A binder to this phage protein from Pseudomonadota faces a chemically mixed surface. The helices of the site carry aromatic and aliphatic side chains among acidic and basic ones, so covering the nonpolar groups risks stripping water from the charges beside them. The antibody Fv variants below form a ranked series against this site. All structures and binding outcomes come from computational prediction, not from measurement.

Target sequence: MNKKPPKSYMSEEEREKLRARGISQNNIYVFESRAADKANDDKTSWEWLAMAELPAPALLGLKKRCGAQFIRDMGFPTRRADAEYGQDWLDRDIIIASVPF

Starting design: VH: EVQLVQSGAEVKKPGASVKVSCKASGYDFLGFNIHWVRQAPGQGLEWIGWIIPNDGDTTYRRKFQGRVTMTADTSTSTVYMELSSLRSEDTAVYYCARGNPLFPKLDYWGQGTLVTVSS VL: DVQVTQSPSSLSASVGDRVTITCRSSQSSLNFFGDDALSWYLHKPGKAPQLLIYEASTRASGVPDRFSGSGSGTDFTLTISSLQPEDFATYYCQQDYDNIVTFGQGTKVEIK

This is the structural model for those sequences.
């Protein structure tokens, strides 16, 4: 059963402009997360971001800033990071030269 | 509403330790970090370090490494900063602040705790 | 270590003046979204610092639109378009790089 989408702080016109530019659905979730943050709605911001299948380095960077258990609890898709770092990556210290932040 | 409430002012002698508490409320404690920042008289803001309450991981500015310990008690939504081997130059107002992992910013601050180190 | 340098260290201005403060960092730093990991704070004696700007140019909730941030990479500017009496304070820029937070030295703004 698909998750009910969080409250959107973006208009349908804004979303359509992104789609017209070729922006993927994963990146639209990221834009929704930024819009919710600008509205000072932290919970909604996290909920939108957790819908995105983030690149492996991005999700690793997020783990380093908010912890492994938060990644699990929010239900972030881990498929790309699992493939890149191994399925136990949440429990290991992984050091790479370039992560976001 | 997000709130960070710190423990009261402390007066200490050189060589002692001080432990300041920061109790968080009004948000998901495990989804954010807590930073500690101080301001000595006549000085600017100085970052000390931060803690990830979710797993207890910490990062400290090099000059405090070995003298500072930050801990979190998730059952009470409280973070502690302990500074040891106090010197007179550690006299300052100590702030805790909430850090957002996604958008690097310190958006909510505690009221500050004055720590005075004098003979 | 990252070095973050503000200028000027202090200035005096009249109500209604346009004020600019610069911030230069020794390192460029981007956040998760590819925006500059740079923020600005206002600090008055006896009060906690207050976030004004993050991601170089995004105003925090409740911050008046006379405050604006600009710049990218290593060079950033805070502008107050029309100084108000309540804007007397010390202003700090702050960069987050490699999980280390560094504040600038501060800029004291005095109202004449």
């Amino acid at each position: 059963m698909n998750k009910k989408p969080p409250k959107s702080y973006m208009s349908e016109e804004e979303r359509e402009k992104l789609r017209a530019r070729g922006i993927s659905q994963n990146n639209i979730y990221v834009f929704e997360s930024r819009a919710a943050d600008k509205a000072n709605d932290d919970k909604t911001s996290w909920e939108w971001l957790a819908m995105a299948e983030l690149p492996a380095p991005a999700l690793l960077g997020l783990k380093k800033r908010c912890g492994a258990q938060f990644i699990r609890d929010m239900g972030f898709p881990t498929r790309r990071a699992d493939a890149e770092y191994g399925q136990d990556w949440l429990d290991r210290d992984i050091i790479i030269a370039s992560v976001p932040f | 509403e997000v709130q960070l409430v710190q423990s009261g002012a402390e007066v200490k002698k050189p060589g002692a330790s001080v432990k300041v508490s920061c109790k968080a409320s009004g948000y998901d404690f495990l989804g954010f970090n807590i930073h500690w920042v101080r301001q000595a008289p006549g000085q600017g803001l100085e970052w000390i370090g931060w803690i990830i309450p979710n797993d207890g991981d910490t990062t400290y500015r090099r000059k405090f490494q070995g003298r500072v310990t930050m801990t979190a008690d998730t059952s009470t939504s409280t973070v502690y900063m302990e500074l040891s081997s106090l010197r007179s130059e550690d006299t300052a107002v100590y702030y805790c602040a909430r850090g957002n992992p996604l958008f690097p910013k310190l958006d909510y601050w505690g009221q500050g705790t004055l720590v005075t180190v004098s003979s | 270590d990252v070095q973050v340098t503000q200028s000027p260290s202090s200035l005096s201005a009249s109500v209604g003046d346009r004020v600019t403060i610069t911030c230069r960092s020794s390192q460029s730093s981007l956040n998760f979204f590819g925006d500059d990991a740079l923020s600005w704070y206002l600090h008055k004696p006896g009060k906690a610092p207050q976030l004004l700007i993050y991601e170089a140019s995004t105003r925090a909730s409740g911050v008046p639109d006379r405050f604006s941030g600009s710049g990218s990479g290593t060079d950033f500017t805070l502008t107050i378009s029309s100084l108000q009496p309540e804007d007397f304070a010390t202003y700090y820029c702050q960069q987050d790089y490699d999980n280390i937070v560094t504040f600038g030295q501060g800029t004291k703004v005095e109202i004449k």

Numbering is sequential along each chain. Binder residues are labelled heavy or light, and all others belong to the target. Each mutant is built on and compared with the template, the best design so far.

## Mutant 1

With heavy D55L + heavy N100L + light D96G, predicted affinity falls sharply. In the template, light Asp96 forms a salt bridge with target Arg65, while the two heavy residues only graze the surface. The mutant cannot be placed reliably, so loss of that charge pair is a plausible but unisolated cause.

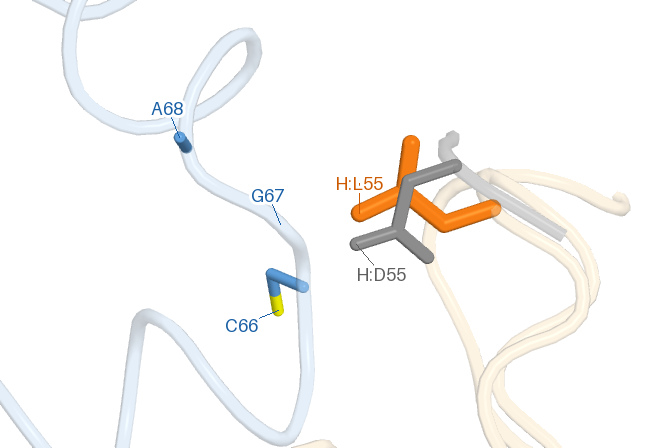
Heavy D55L beside Cys66, Gly67 and Ala68, with the old side chain gray, the new one orange and target residues blue. Dashes in these pictures mark polar contacts in a single prediction; a bond that most other predictions lack is treated as absent in the text.

## Mutant 2

Light F32L leaves predicted affinity essentially unchanged, and the template stays. The CDR-L1 phenylalanine rests against Leu49, Leu54, Ala58 and Phe101, whereas leucine meets Ala58, Leu62 and Pro100. One set of nonpolar contacts apparently substitutes for the other.

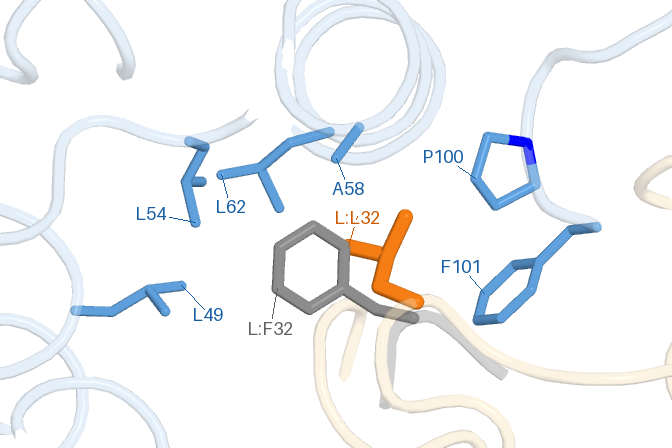
Light F32L among target Leu49, Leu54, Ala58, Leu62, Pro100 and Phe101.

## Mutant 3

Heavy L30T + heavy P101L + light F32D makes the modelled interaction much weaker, with no dependable pose. Heavy Leu30 is peripheral in the template, but heavy Pro101 contacts Trp46, Arg65 and Cys66. Disturbing that fit could be costly, as could putting a carboxylate into the nonpolar surroundings of light Phe32.

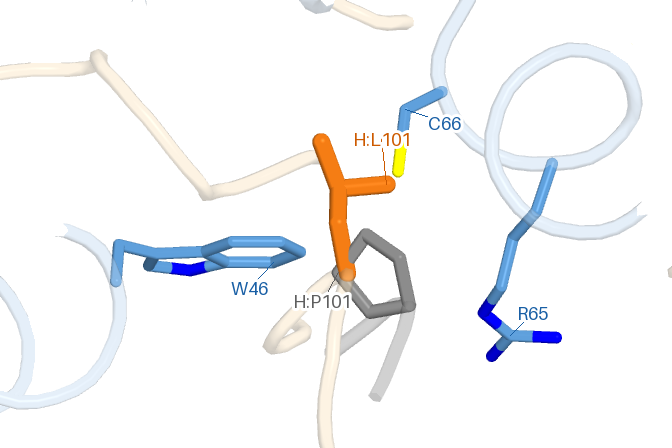
Heavy P101L with target Trp46, Arg65 and Cys66.

## Mutant 4

With heavy F32H + heavy P104G, predicted affinity rises sharply, and this mutant becomes the template. The CDR-H1 histidine keeps phenylalanine's contact with Asp42 and adds Trp46, while heavy Leu30 settles against Lys43 and Trp46. In CDR-H3, glycine gives up proline's contact with Phe101, and heavy Pro101 leaves Trp46. A polar ring may better suit a site between a carboxylate and an indole, and glycine may let the loop relax, but their contributions cannot be separated.

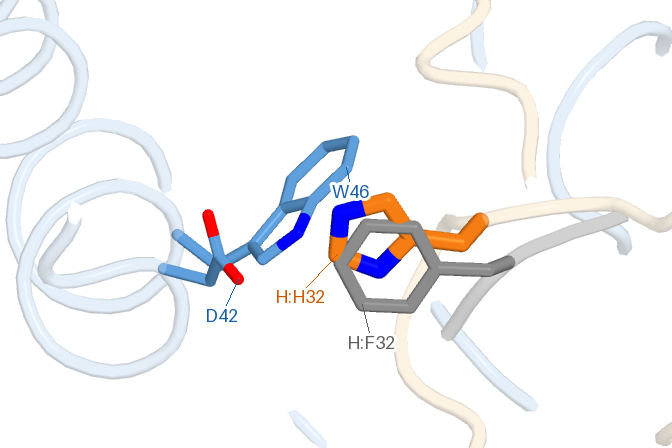
Heavy F32H beside target Asp42 and Trp46.

## Mutant 5

The modelled interaction gets weaker with heavy L30D + light D98M. Aspartate abandons leucine's contacts with Lys43 and Trp46 and lies against Phe70, while light position 98 stays marginal. A short, charged side chain is probably poor cover for the indole.

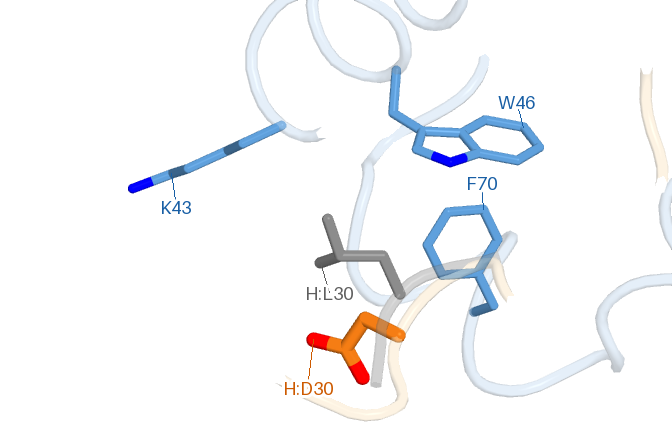
Heavy L30D with target Lys43, Trp46 and Phe70.

## Mutant 6

Heavy P101Y + heavy L102Y brings a large fall in predicted affinity. In the template's CDR-H3, proline lies against Arg65 and leucine against Trp46 and Leu49. Two phenolic rings may be too bulky here, although no trustworthy pose is available to show it.

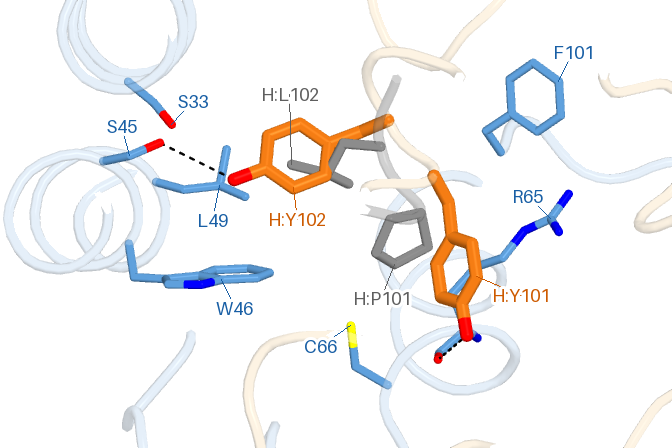
Heavy P101Y + heavy L102Y near target Trp46, Leu49, Arg65 and Cys66.

## Mutant 7

Light L30F + light D98N + light N99G strengthens the modelled interaction, and all three swaps are carried forward. Light Phe30 only brushes Pro100 and Phe101, light Asn98 meets Val99, and light Gly99 loses asparagine's hydrogen bond and packing with Arg65. These contacts do not readily explain the gain, which may involve the charge or flexibility of CDR-L3.

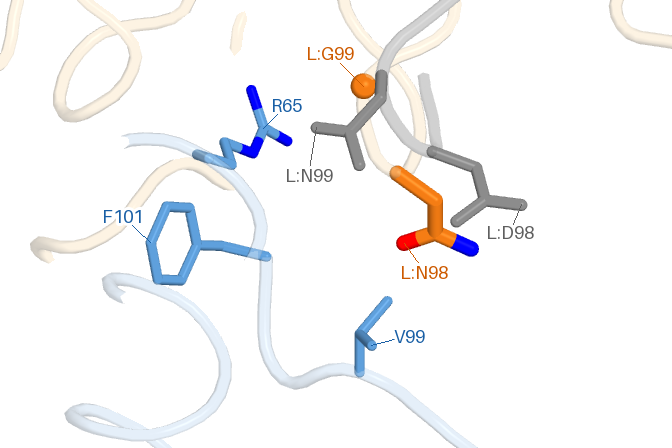
Light D98N + light N99G with target Arg65, Val99 and Phe101.

## Mutant 8

Predicted affinity rises with heavy D55N, which joins the template. The CDR-H2 aspartate contacts Gly67 and hydrogen-bonds to the Ala68 backbone, whereas asparagine scarcely reaches Gly67. Elsewhere, light Ser61 replaces heavy Tyr108 as a hydrogen-bond partner of Asn40, and heavy Asp107 no longer sits near the like-charged Asp42. The benefit may come from that relief, or from the lower cost of desolvating a neutral amide.

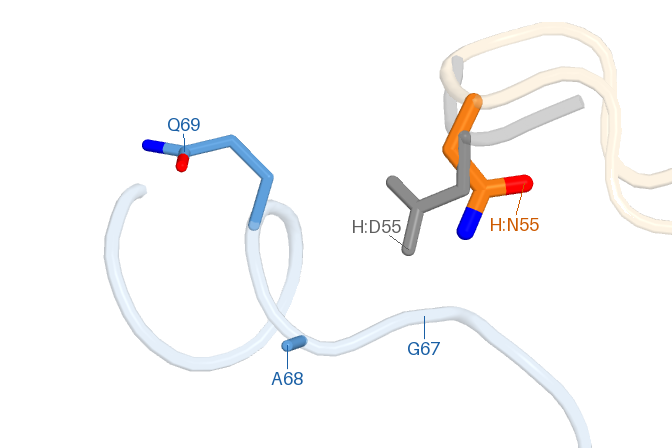
Heavy D55N beside target Gly67, Ala68 and Gln69.

## Mutant 9

Heavy H32I weakens the modelled interaction. Histidine lies against both Asp42 and Trp46, but isoleucine only skims Trp46, and heavy Leu30 also loses Lys43 and Trp46. A branched aliphatic group seems unable to stand in for the flat, polar ring.

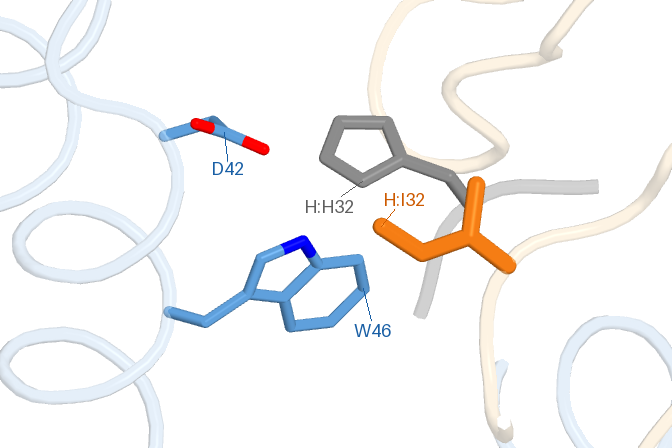
Heavy H32I with target Asp42 and Trp46.

## Mutant 10

With light R59E, predicted affinity holds about level, and the swap is not kept. Both residues hydrogen-bond to Lys38 through the CDR-L2 backbone, which probably explains why reversing the side-chain charge matters so little.

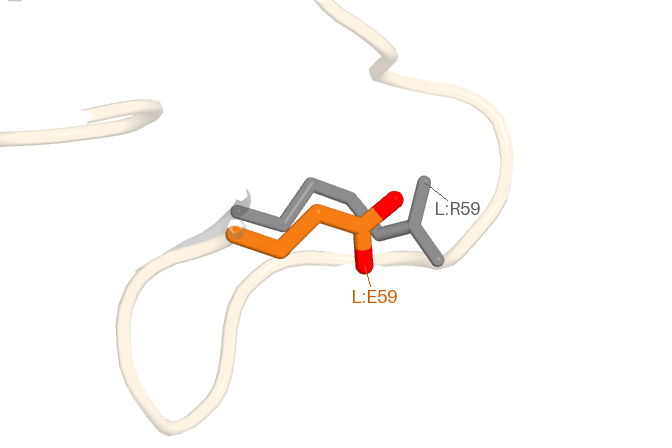
Light R59E, with no target residue near enough to be drawn.

## Mutant 11

Predicted affinity falls steeply for heavy G31L + heavy P101L + light F33L. Heavy Leu31 reaches Asp42, Lys43, Trp46 and Phe70, but heavy Leu30 and heavy His32 both lose Trp46. Heavy Leu101 trades Arg65 for Trp46 and Cys66, and light Leu33 keeps Val30 but loses Arg34. The new contacts appear to displace a better arrangement.

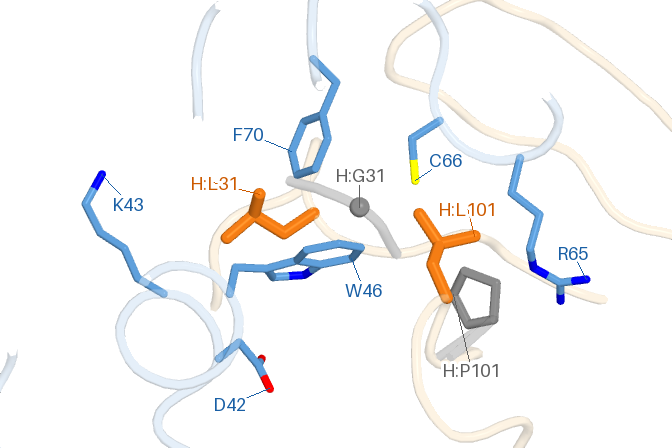
Heavy G31L + heavy P101L near target Asp42, Lys43, Trp46, Arg65, Cys66 and Phe70, with the old binder laid onto the new pose.

## Mutant 12

Heavy L30T + light F30R gives a weaker modelled interaction. Threonine lacks leucine's hold on Lys43 and Trp46, and heavy His32 loses Trp46 too. Light position 30 remains at the fringe, so the shortened heavy side chain is the likelier cause, though it is not tested alone.

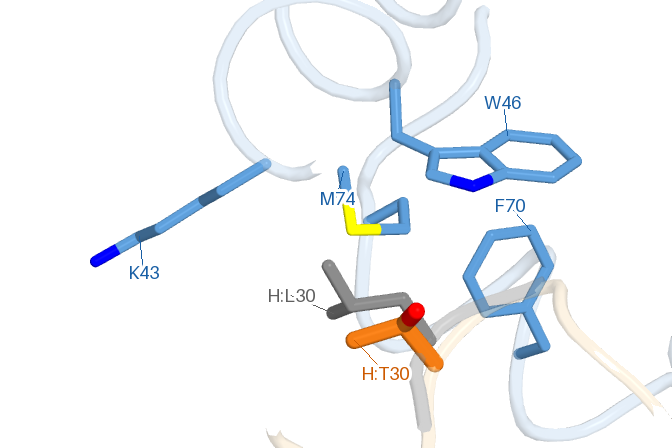
Heavy L30T with target Lys43, Trp46, Phe70 and Met74.

## Mutant 13

For heavy P101S + light G99N, the modelled interaction gets far weaker. Serine retains proline's contact with Arg65, and asparagine restores a hydrogen bond to it, yet heavy Leu30 and heavy His32 come away from Trp46. Proline's rigidity may help position the neighbouring loops.

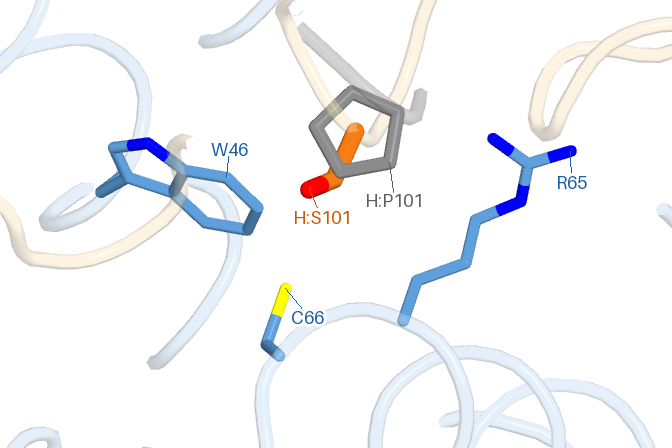
Heavy P101S beside target Trp46, Arg65 and Cys66.

## Mutant 14

Light G99Y lowers predicted affinity. Where glycine hardly meets Arg65, tyrosine lies against Lys64, Arg65 and Val99. The added contacts do not explain the loss, but the ring may hinder solvation of the basic groups, or CDR-L3 may need glycine's backbone freedom.

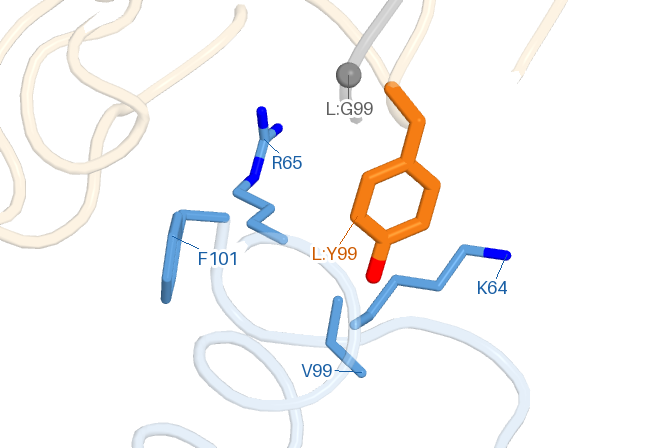
Light G99Y among target Lys64, Arg65, Val99 and Phe101.

## Mutant 15

Heavy H32M + light E55Y + light G99E makes predicted affinity fall a long way. Methionine keeps Asp42 but not Trp46, and heavy Leu30 loses its packing. Light Tyr55 exchanges a salt bridge with Arg34 for a hydrogen bond to the Phe101 backbone. Light Glu99 gains a salt bridge with Lys64, which apparently cannot offset these losses.

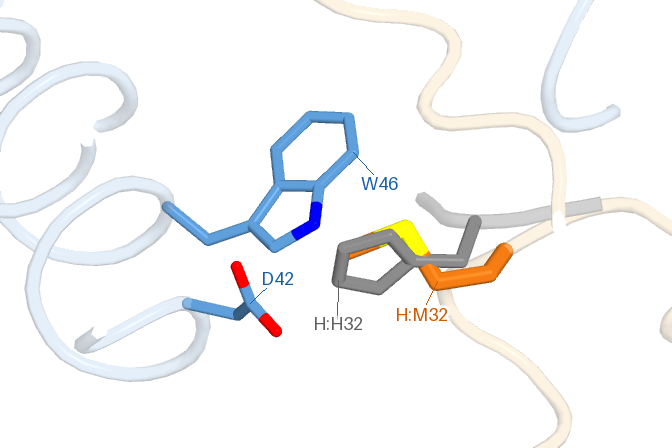
Heavy H32M with target Asp42 and Trp46.

## Mutant 16

The modelled interaction weakens with heavy G31L + light N98D. Unlike glycine, leucine sits against Lys43, Trp46 and Phe70, and light Asp98 pairs with Lys64. Heavy Leu30 and heavy His32 again lose Trp46, suggesting that the new leucine competes with its neighbours.

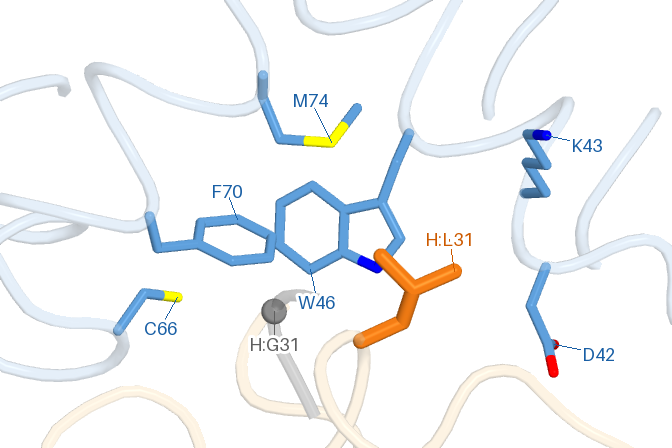
Heavy G31L near target Asp42, Lys43, Trp46 and Phe70.

## Mutant 17

With heavy G31S, predicted affinity falls. Serine contacts Phe70 and hydrogen-bonds through its backbone to Trp46, both of which glycine only grazes. However, heavy Leu30 and heavy His32 lose their packing against Trp46, so even a small side chain seems to reseat CDR-H1.

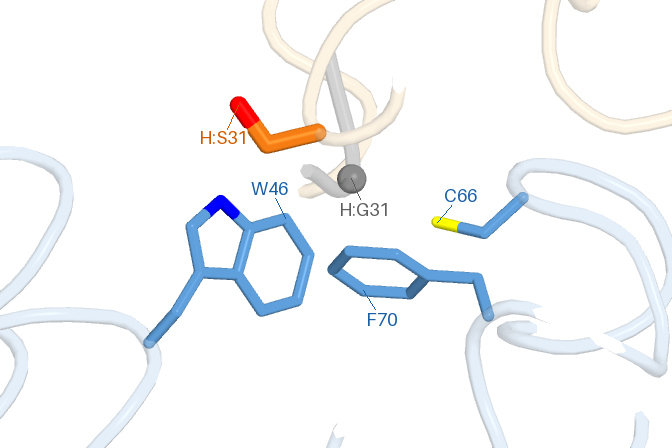
Heavy G31S beside target Trp46, Cys66 and Phe70.

## The final design and what the site favors

Mutant 8 is the best design overall, with predicted affinity far above that of the start and a confidently modelled interface. It carries heavy F32H + heavy D55N + heavy P104G + light L30F + light D98N + light N99G.

Final design: VH: EVQLVQSGAEVKKPGASVKVSCKASGYDFLGHNIHWVRQAPGQGLEWIGWIIPNNGDTTYRRKFQGRVTMTADTSTSTVYMELSSLRSEDTAVYYCARGNPLFGKLDYWGQGTLVTVSS VL: DVQVTQSPSSLSASVGDRVTITCRSSQSSFNFFGDDALSWYLHKPGKAPQLLIYEASTRASGVPDRFSGSGSGTDFTLTISSLQPEDFATYYCQQDYNGIVTFGQGTKVEIK

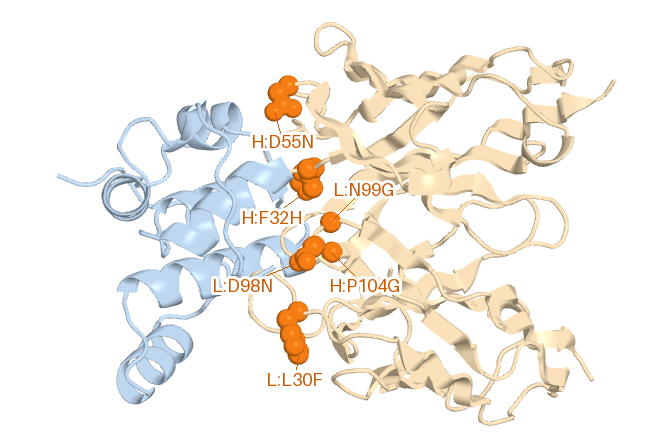
The final complex, with the target pale blue, the binder pale orange and side chains that differ from the start as orange spheres.

The predictions favor a CDR-H1 fitted around target Trp46, with nonpolar leucine at heavy 30, glycine at heavy 31 and histidine's polar ring at heavy 32. In CDR-H3 they favor heavy Pro101 against Arg65 and heavy Leu102 against Trp46 and Leu49. Every mutant lacking that proline fares much worse, although each carries other swaps. The nonpolar patch facing light 32 accepts phenylalanine or leucine, while heavy 55 prefers a neutral amide to a carboxylate and light 99 does best as glycine.

Around this core, the model pairs target charges with their opposites: Asp42 with heavy Arg98, Asp37 with heavy Lys105, Arg34 with light Asp35 and light Glu55, and Arg65 with light Asp96. None of these pairs is tested alone. On balance, the predictions favor keeping them and avoiding short polar residues at heavy 30, side chains at heavy 31, and extra bulk at heavy 101, heavy 102 or light 99. They consistently disfavor new contacts gained at the expense of the packing of heavy Leu30 and heavy His32 against Trp46.